Tuning a nanobody against a Rho-binding antiterminator

The target is the Rho-binding antiterminator from Chitinophaga, or possibly one domain of it.

Target sequence: MNNSKITYTPIDCNYYDRLEAWATGQILCHIIFKSTPLQGDLSTYDGYIKNLFTINGEEFMELDNGRHLRLDQLVSVNGIALVQNQCKI

Starting nanobody, numbered sequentially along the chain: ELQLVESGGGLVQAGGSLTVSCAASGFIGRFARDGWSRQAPGKERELVAGISFFGRIYYADTVKGRFTISRDNAKNTLYLQMNSLKPEDTAMYYCARMHLDIETFTDHEYWGQGTQVTVSG

Folding the sequences together gives this model.
Amino acid sequence: MNNSKITYTPIDCNYYDRLEAWATGQILCHIIFKSTPLQGDLSTYDGYIKNLFTINGEEFMELDNGRHLRLDQLVSVNGIALVQNQCKI
Amino acid sequence: ELQLVESGGGLVQAGGSLTVSCAASGFIGRFARDGWSRQAPGKERELVAGISFFGRIYYADTVKGRFTISRDNAKNTLYLQMNSLKPEDTAMYYCARMHLDIETFTDHEYWGQGTQVTVSG
Repeated sequence: MNNSKITYTPIDCNYYDRLEAWATGQILCHIIFKSTPLQGDLSTYDGYIKNLFTINGEEFMELDNGRHLRLDQLVSVNGIALVQNQCKI
Repeated sequence: ELQLVESGGGLVQAGGSLTVSCAASGFIGRFARDGWSRQAPGKERELVAGISFFGRIYYADTVKGRFTISRDNAKNTLYLQMNSLKPEDTAMYYCARMHLDIETFTDHEYWGQGTQVTVSG
């Protein structure tokens, strides 16, 4: 089983907008995330999102402690759960 | 106060190309998502392409590969390059900017008046 690479599907655009707002607004975030997208224990982090970036079509956040999370590892940020939603007007 | 003004619409032959532009004046923050939507007569408005504050790009499946969204932050201008145009691309094209209030996370949408694109043939 190839555990080092799981196909990434871009997250909901409205959720991405919220991550950007939290990062640029320097808002303290309570982040709940899985250690991997398919399997992994839930972990928490309290801190700041320093950056959002894309490598080879996969989207990541950089935390203020230097850690990177692929965005599909997220469960919730500040009590707002990751949801699948199309960009809508 | 934010104002959005589209330009560049017109009549073009099927298979042709056209660029529409959206000039933004005023500023409501760095949290905006910019986008293009279109509405053909008798149809619902459809999000065509979007670009986030950090540059994340989205395209509707119906235009993917033919349309390119870009933004020039220095000029406060959003662009949509439309190639390989088809008659079904005929619509009023609107630019929009979404602002997210950090404190309330309330979304505010700002829309231009639109520019008509008509594809004949």

All structures and outcomes here are computed predictions, and none has been measured.

The first design makes Arg56Val in the binder's CDR2 loop. The starting nanobody cannot be placed reliably on the target, so the arginine's contacts are unknown. The mutation appears to impair predicted binding. The variant's position is just as uncertain, leaving no structural explanation, and the starting sequence remains the current lead.

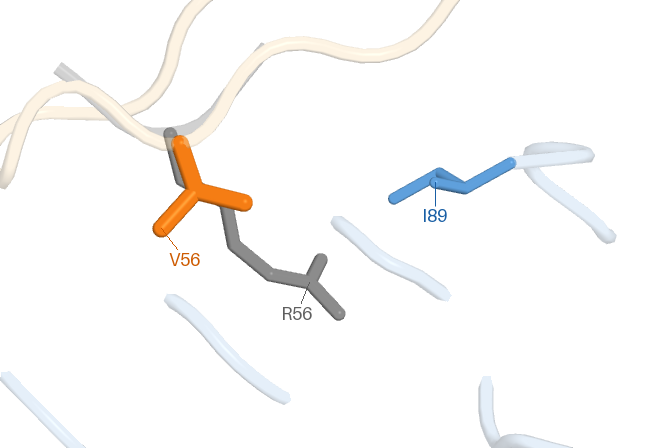
Arg56Val near target Ile89, with the old binder overlaid on the new pose, the old side chain gray, the new one orange and target residues blue. These views use one predicted model apiece and draw its polar contacts as dashes; the text counts only contacts that most of the models share.

Ser52Asp changes another CDR2 residue whose partners are unknown. Binding is expected to decrease relative to the current lead. Again, there is no dependable structure to show why.

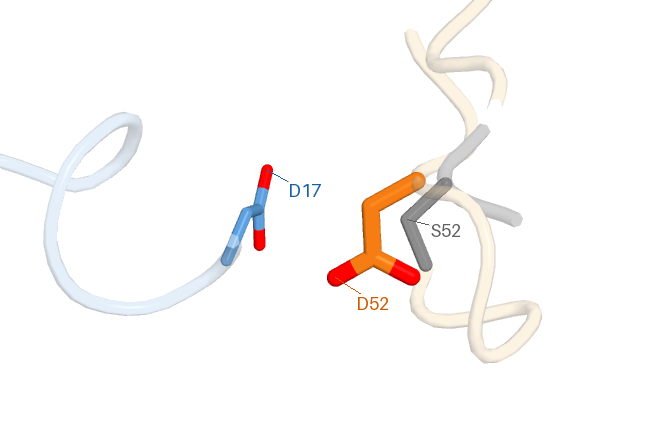
Ser52Asp near target Asp17, with the old binder overlaid on the new pose.

Gly55His/Arg56Met replaces two neighbors in the same loop. The pair is a predicted setback for binding. The binder still has no settled position, and neither mutation is kept.

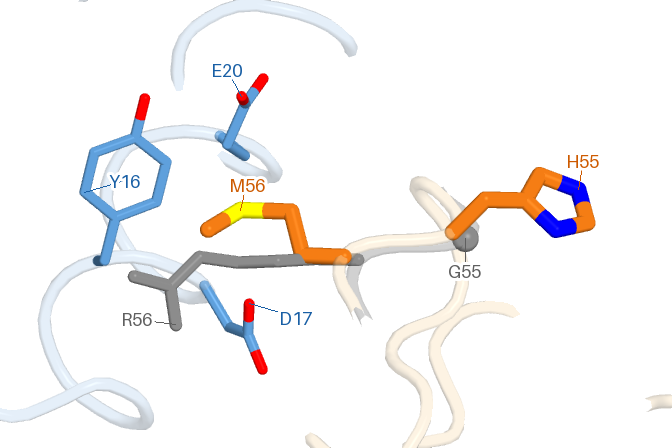
Gly55His/Arg56Met near target Tyr16, Asp17 and Glu20, with the old binder overlaid on the new pose.

Met98Lys puts a positive charge in CDR3, replacing a methionine with no established contacts. With it, the binder is expected to bind more tightly. The complex now takes a definite shape, with Lys98 grazing target Asn14 and Ile89. Attraction to the target's nearby Asp17 may help orient the binder. This design becomes the current lead.

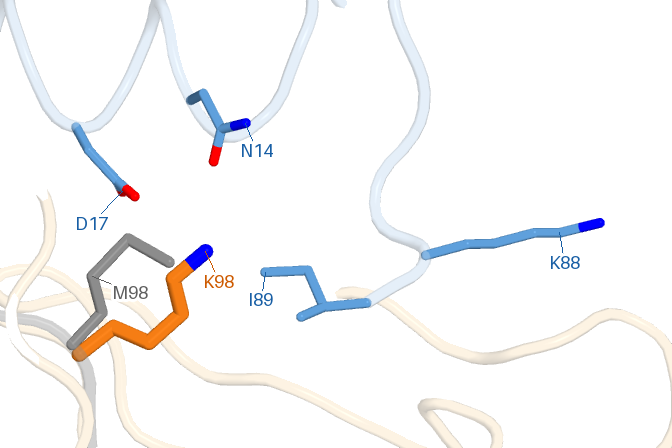
Met98Lys among target Asn14, Asp17, Lys88 and Ile89.

Leu100Ile/Glu109Ile also alters CDR3, where Leu100 rests against target Arg18 and Glu109 only brushes target Ile89. Predicted binding is up on the current lead. Ile100 meets both Asp17 and Arg18 on the target's helix, and Ile109 settles against target Ile89, although binder Arg56 loses its packing with target Glu59. A hydrophobic partner plausibly suits Ile89 better than a carboxylate does, but either mutation could be responsible. Both carry forward.

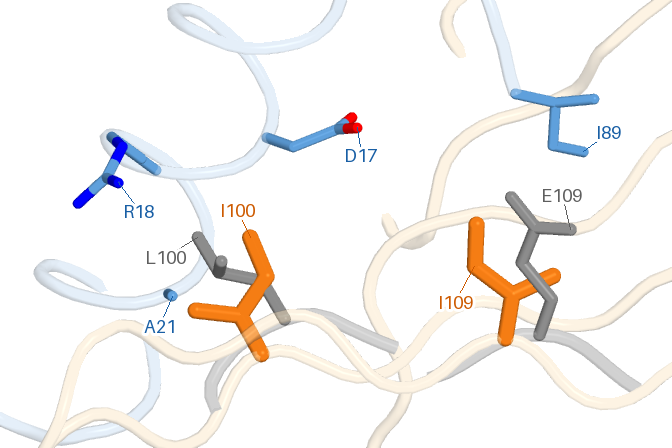
Leu100Ile/Glu109Ile with target Asp17, Arg18, Ala21 and Ile89.

Arg30Phe/Lys98Leu trades two positive side chains for hydrophobic ones. In the current lead, CDR1's Arg30 lies against target Ala21 and Thr24, hydrogen bonding to the latter. Lys98 hydrogen bonds to target Asn14 and forms a salt bridge with Asp17. The pair appears to impair predicted binding severely. Phe30 covers target Glu20, Ala21 and Thr24, while Leu98 hardly reaches Asp17. Nonpolar contact probably cannot repay the lost polar bonds.

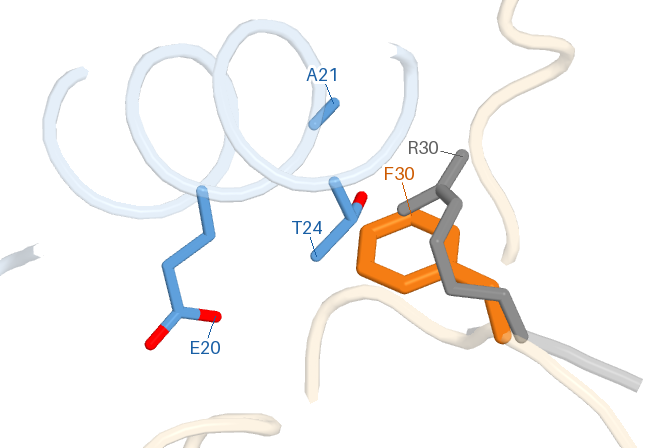
Arg30Phe beside target Glu20, Ala21 and Thr24.

Arg30Asn/Arg33His replaces that same Arg30 along with a second CDR1 arginine. Arg33 forms a salt bridge with target Asp17, touches Cys13, and hydrogen bonds to Asn14 and the Lys88 backbone. Binding is expected to fall below that of the current lead. Asn30 makes no lasting contact, while His33 hydrogen bonds to target Asp17 and touches Ile89. Shorter and mostly uncharged, histidine is likely only a partial substitute.

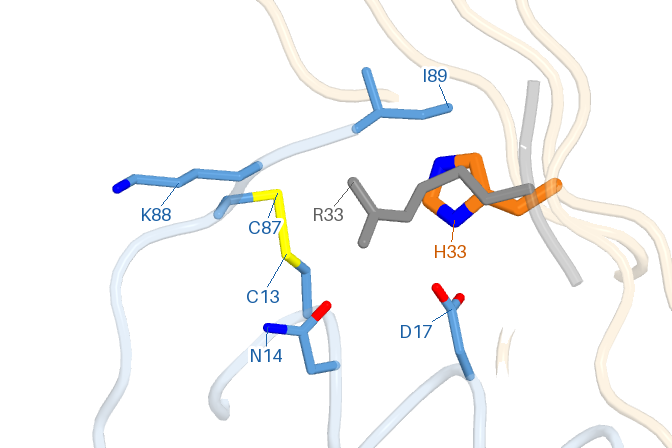
Arg33His among target Cys13, Asn14, Asp17, Lys88 and Ile89.

Phe54Asp removes a CDR2 ring that lies across target Glu20, Thr24 and Leu52, at a position whose backbone hydrogen bonds to Glu20. It is a major setback for predicted binding. Asp54 puts a negative charge beside that glutamate, which loses its hydrogen bonds to binder residues 52 through 54. Binder Arg56 also lets go of the target's Ile11 backbone. Charge repulsion and lost hydrophobic contact probably unseat the loop.

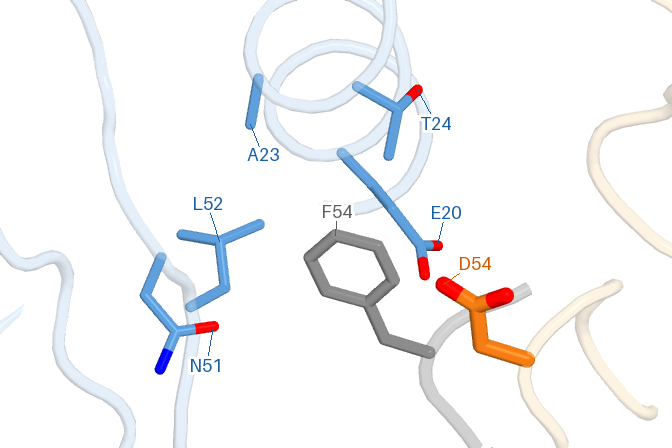
Phe54Asp beside target Glu20, Thr24 and Leu52.

Arg30Lys/Arg33Gly returns to the arginines that engage target Thr24 and Asp17, respectively. The binder is expected to bind far less tightly. Lys30 only skims Thr24, Gly33 has no stable contact, and binder Ala96 parts from target Ile89. The drop is larger than with Arg30Asn/Arg33His, perhaps because glycine offers Asp17 no side chain at all.

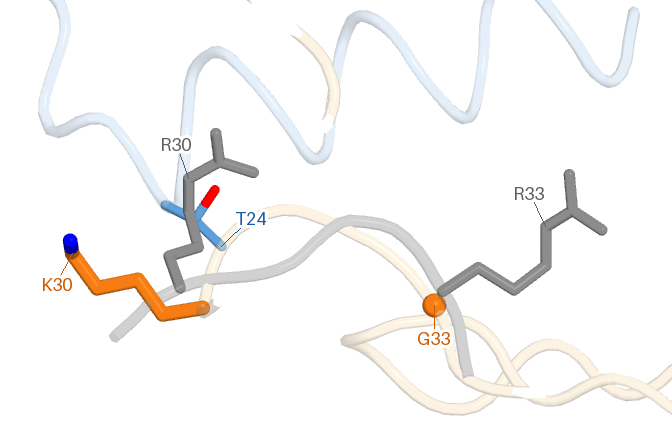
Arg30Lys/Arg33Gly with target Thr24, with the old binder overlaid on the new pose.

Tyr58His changes a CDR2 residue that leans on target Cys87. Predicted binding is about flat against the current lead. His58 touches target Cys13 as well as Cys87, but binder Arg33 loses its hydrogen bond to target Asn14, and binder Leu47 leaves target Lys88. The gains and losses may cancel, and the mutation is not kept.

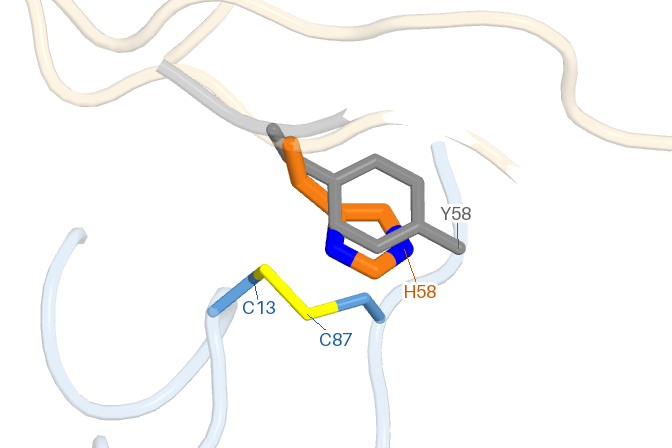
Tyr58His beside target Cys13 and Cys87.

Phe53Leu/Ile102Val trims two hydrophobic residues. Phe53 in CDR2 touches target Thr24 and bonds to Glu20 through its own backbone, while Ile102 in CDR3 sits against target Ala21 and Ile27. The pair appears to improve predicted binding. Leu53 keeps the backbone bond but gives up Thr24, and Val102 retains both partners. Elsewhere, binder Ile100 reaches target Ala21, and binder Asp107 gains a salt bridge with target Arg18. Less bulk may let the loops sit more snugly on the helix. This design becomes the current lead.

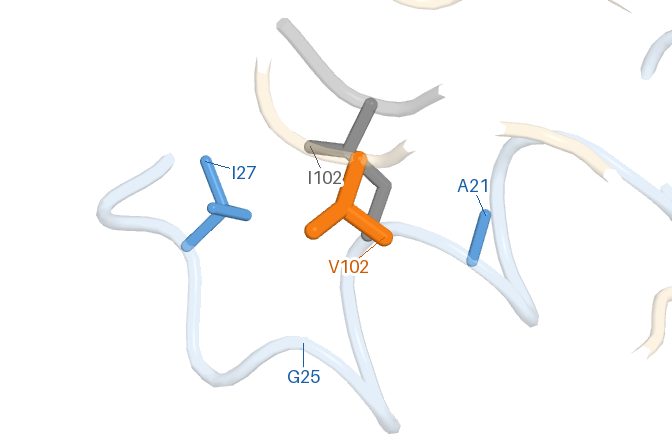
Ile102Val beside target Ala21, Gly25 and Ile27.

Arg56Trp/Asp107Tyr swaps two charged residues for aromatics. Arg56 hydrogen bonds to the target's Ile11 backbone, lies against Tyr16 and forms a salt bridge with Glu59, while Asp107 pairs with target Arg18. Binding is expected to drop sharply from the current lead. The binder can no longer be placed reliably, plausibly because neither ring can replace a salt bridge.

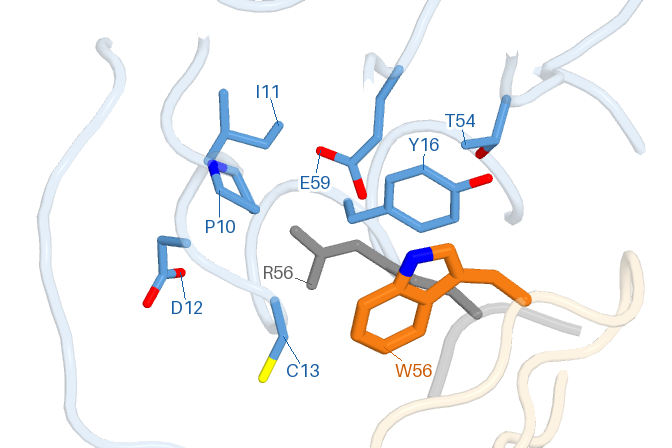
Arg56Trp near target Ile11, Cys13, Tyr16 and Glu59.

Arg33Lys/Arg56Ile changes the arginine facing target Asn14 and Asp17 and the one facing Ile11, Tyr16 and Glu59. Together they are a large predicted setback. Lys33 preserves the salt bridge to Asp17 and bonds to the target's Ile89 backbone, but Ile56 merely grazes target Glu20. The backbone of binder Phe54 also loses its bond to Glu20. Losing Arg56 is a likely cause, in keeping with earlier substitutions there, though Lys33 may share the blame.

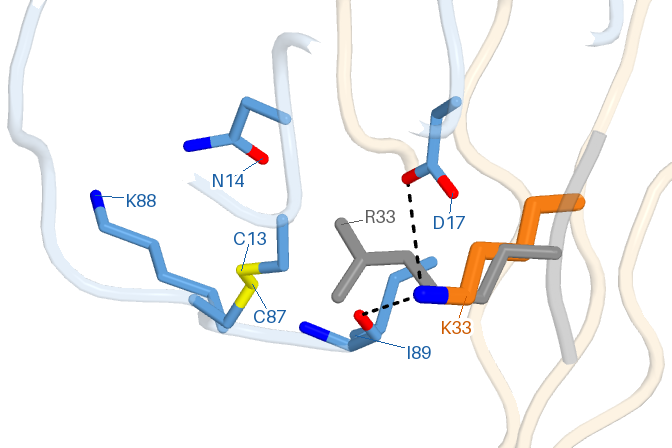
Arg33Lys among target Cys13, Asn14, Asp17 and Ile89.

Val102Ile restores the original residue where valine contacts target Ala21 and Ile27. The binder is expected to bind about as tightly as the current lead, which keeps its valine. Ile102 touches target Gly25 and Ile27, while binder Ile100 and Asp107 lose their hold on target Arg18 at little apparent cost. Since this reversal changes so little, the earlier gain from Phe53Leu/Ile102Val probably comes mainly from Leu53.

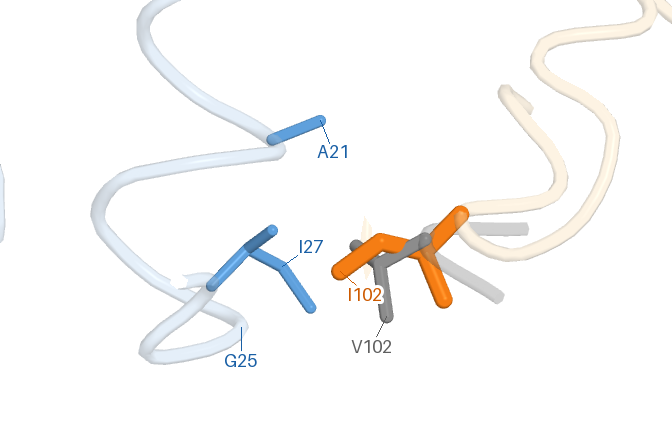
Val102Ile beside target Ala21, Gly25 and Ile27.

Ser52His/Arg56Phe replaces the serine that hydrogen bonds to target Glu20 and the arginine that engages target Ile11, Tyr16 and Glu59. Predicted binding is far down on the current lead, and no dependable arrangement of the complex remains. Histidine may crowd the space beside Glu20, while phenylalanine cannot supply arginine's charge or hydrogen bonds.

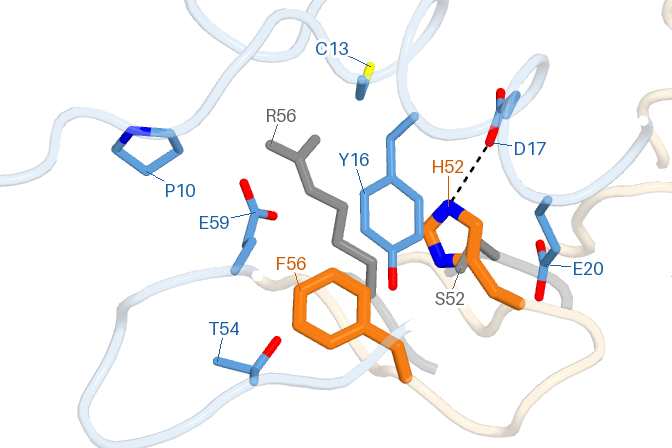
Ser52His/Arg56Phe near target Tyr16, Asp17, Glu20 and Glu59.

Phe54Lys/Ile100Asp introduces charges where Phe54 covers target Glu20, Thr24 and Leu52, and Ile100 covers target Asp17, Arg18 and Ala21. The pair appears to weaken predicted binding greatly. Lys54 keeps the backbone bond to Glu20 but loses Leu52, and Asp100 makes only glancing contact with the helix. New contacts elsewhere, including binder Val102 with target Trp22, do not compensate. Designs with either charge at position 54 fare poorly, suggesting that its hydrophobic ring matters, although here Asp100 may also be repelled by target Asp17.

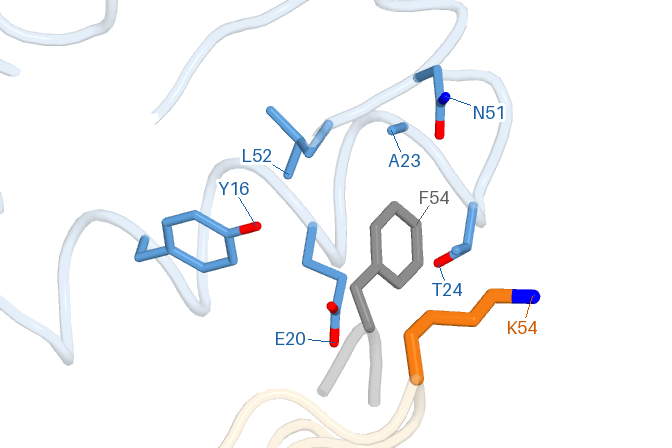
Phe54Lys beside target Glu20, Thr24 and Leu52.

Tyr58Asp puts a small acid in place of the ring resting on target Cys87. Binding is expected to increase relative to the current lead. Asp58 itself scarcely meets target Cys13, but binder Arg33 and Arg56 now both press against that cysteine, and binder Lys98 reaches target Ile89. As with His58, binder Arg33 loses its bond to target Asn14 and binder Leu47 leaves target Lys88. The benefit may be indirect, with the negative charge positioning the nearby arginines in a way tyrosine and histidine cannot. The mutation is kept.

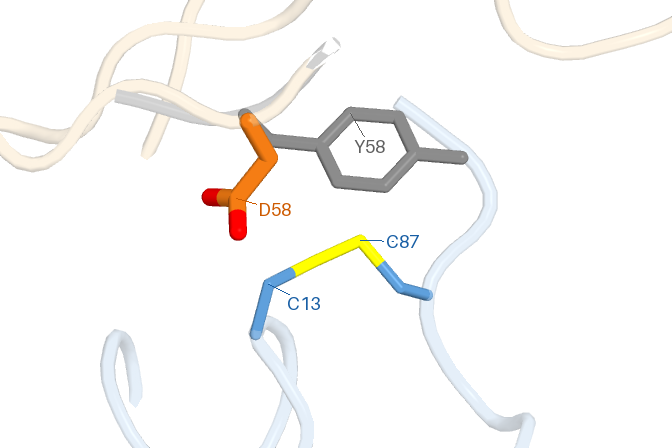
Tyr58Asp beside target Cys13 and Cys87.

Arg33Asp reverses the charge of a residue that touches target Cys13 and Ile89 and forms a salt bridge with Asp17. It is a severe setback for predicted binding. The binder loses any well-defined position, most likely because an acid would now face the acidic Asp17.

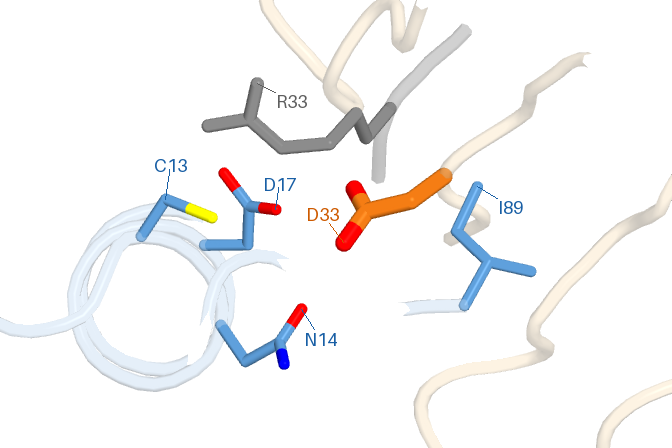
Arg33Asp near target Cys13, Asn14, Asp17 and Ile89.

The best design overall is Phe53Leu/Tyr58Asp/Met98Lys/Leu100Ile/Ile102Val/Glu109Ile. It is predicted to bind far better than the starting nanobody, through a confidently modelled interface.

Its sequence: ELQLVESGGGLVQAGGSLTVSCAASGFIGRFARDGWSRQAPGKERELVAGISLFGRIDYADTVKGRFTISRDNAKNTLYLQMNSLKPEDTAMYYCARKHIDVETFTDHIYWGQGTQVTVSG

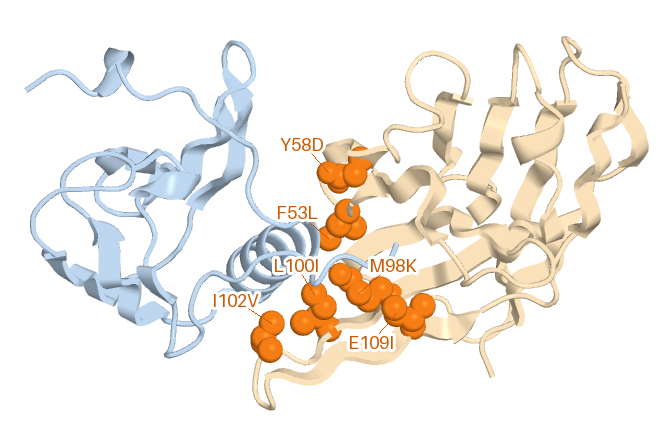
The whole final complex, with the target pale blue, the binder pale orange and side chains that differ from the start as orange spheres.

The predictions favor a binder that meets this target's acidic residues with positive charges and hydrogen bond donors. Binder Arg33 and Lys98 pair with target Asp17, while binder Arg56 pairs with target Glu59 and bonds to the Ile11 backbone. Target Glu20 is held by the binder's small Ser52 and the backbone of residues 53 and 54.

Around those polar anchors, the predictions favor hydrophobic side chains: Phe54 against target Thr24 and Leu52, Ile100 along the target helix, valine or isoleucine at 102 against target Ile27, and Ile109 joining framework residues Leu47 and Trp111 around target Ile89. Leucine seems preferable to phenylalanine at binder position 53, and aspartate is favored at 58 despite making little contact. The changes to avoid are acids at binder positions 33, 52 and 54, replacement of Arg33 or Arg56, and, on the evidence of paired mutations only, replacement of Arg30 or an acid at 100.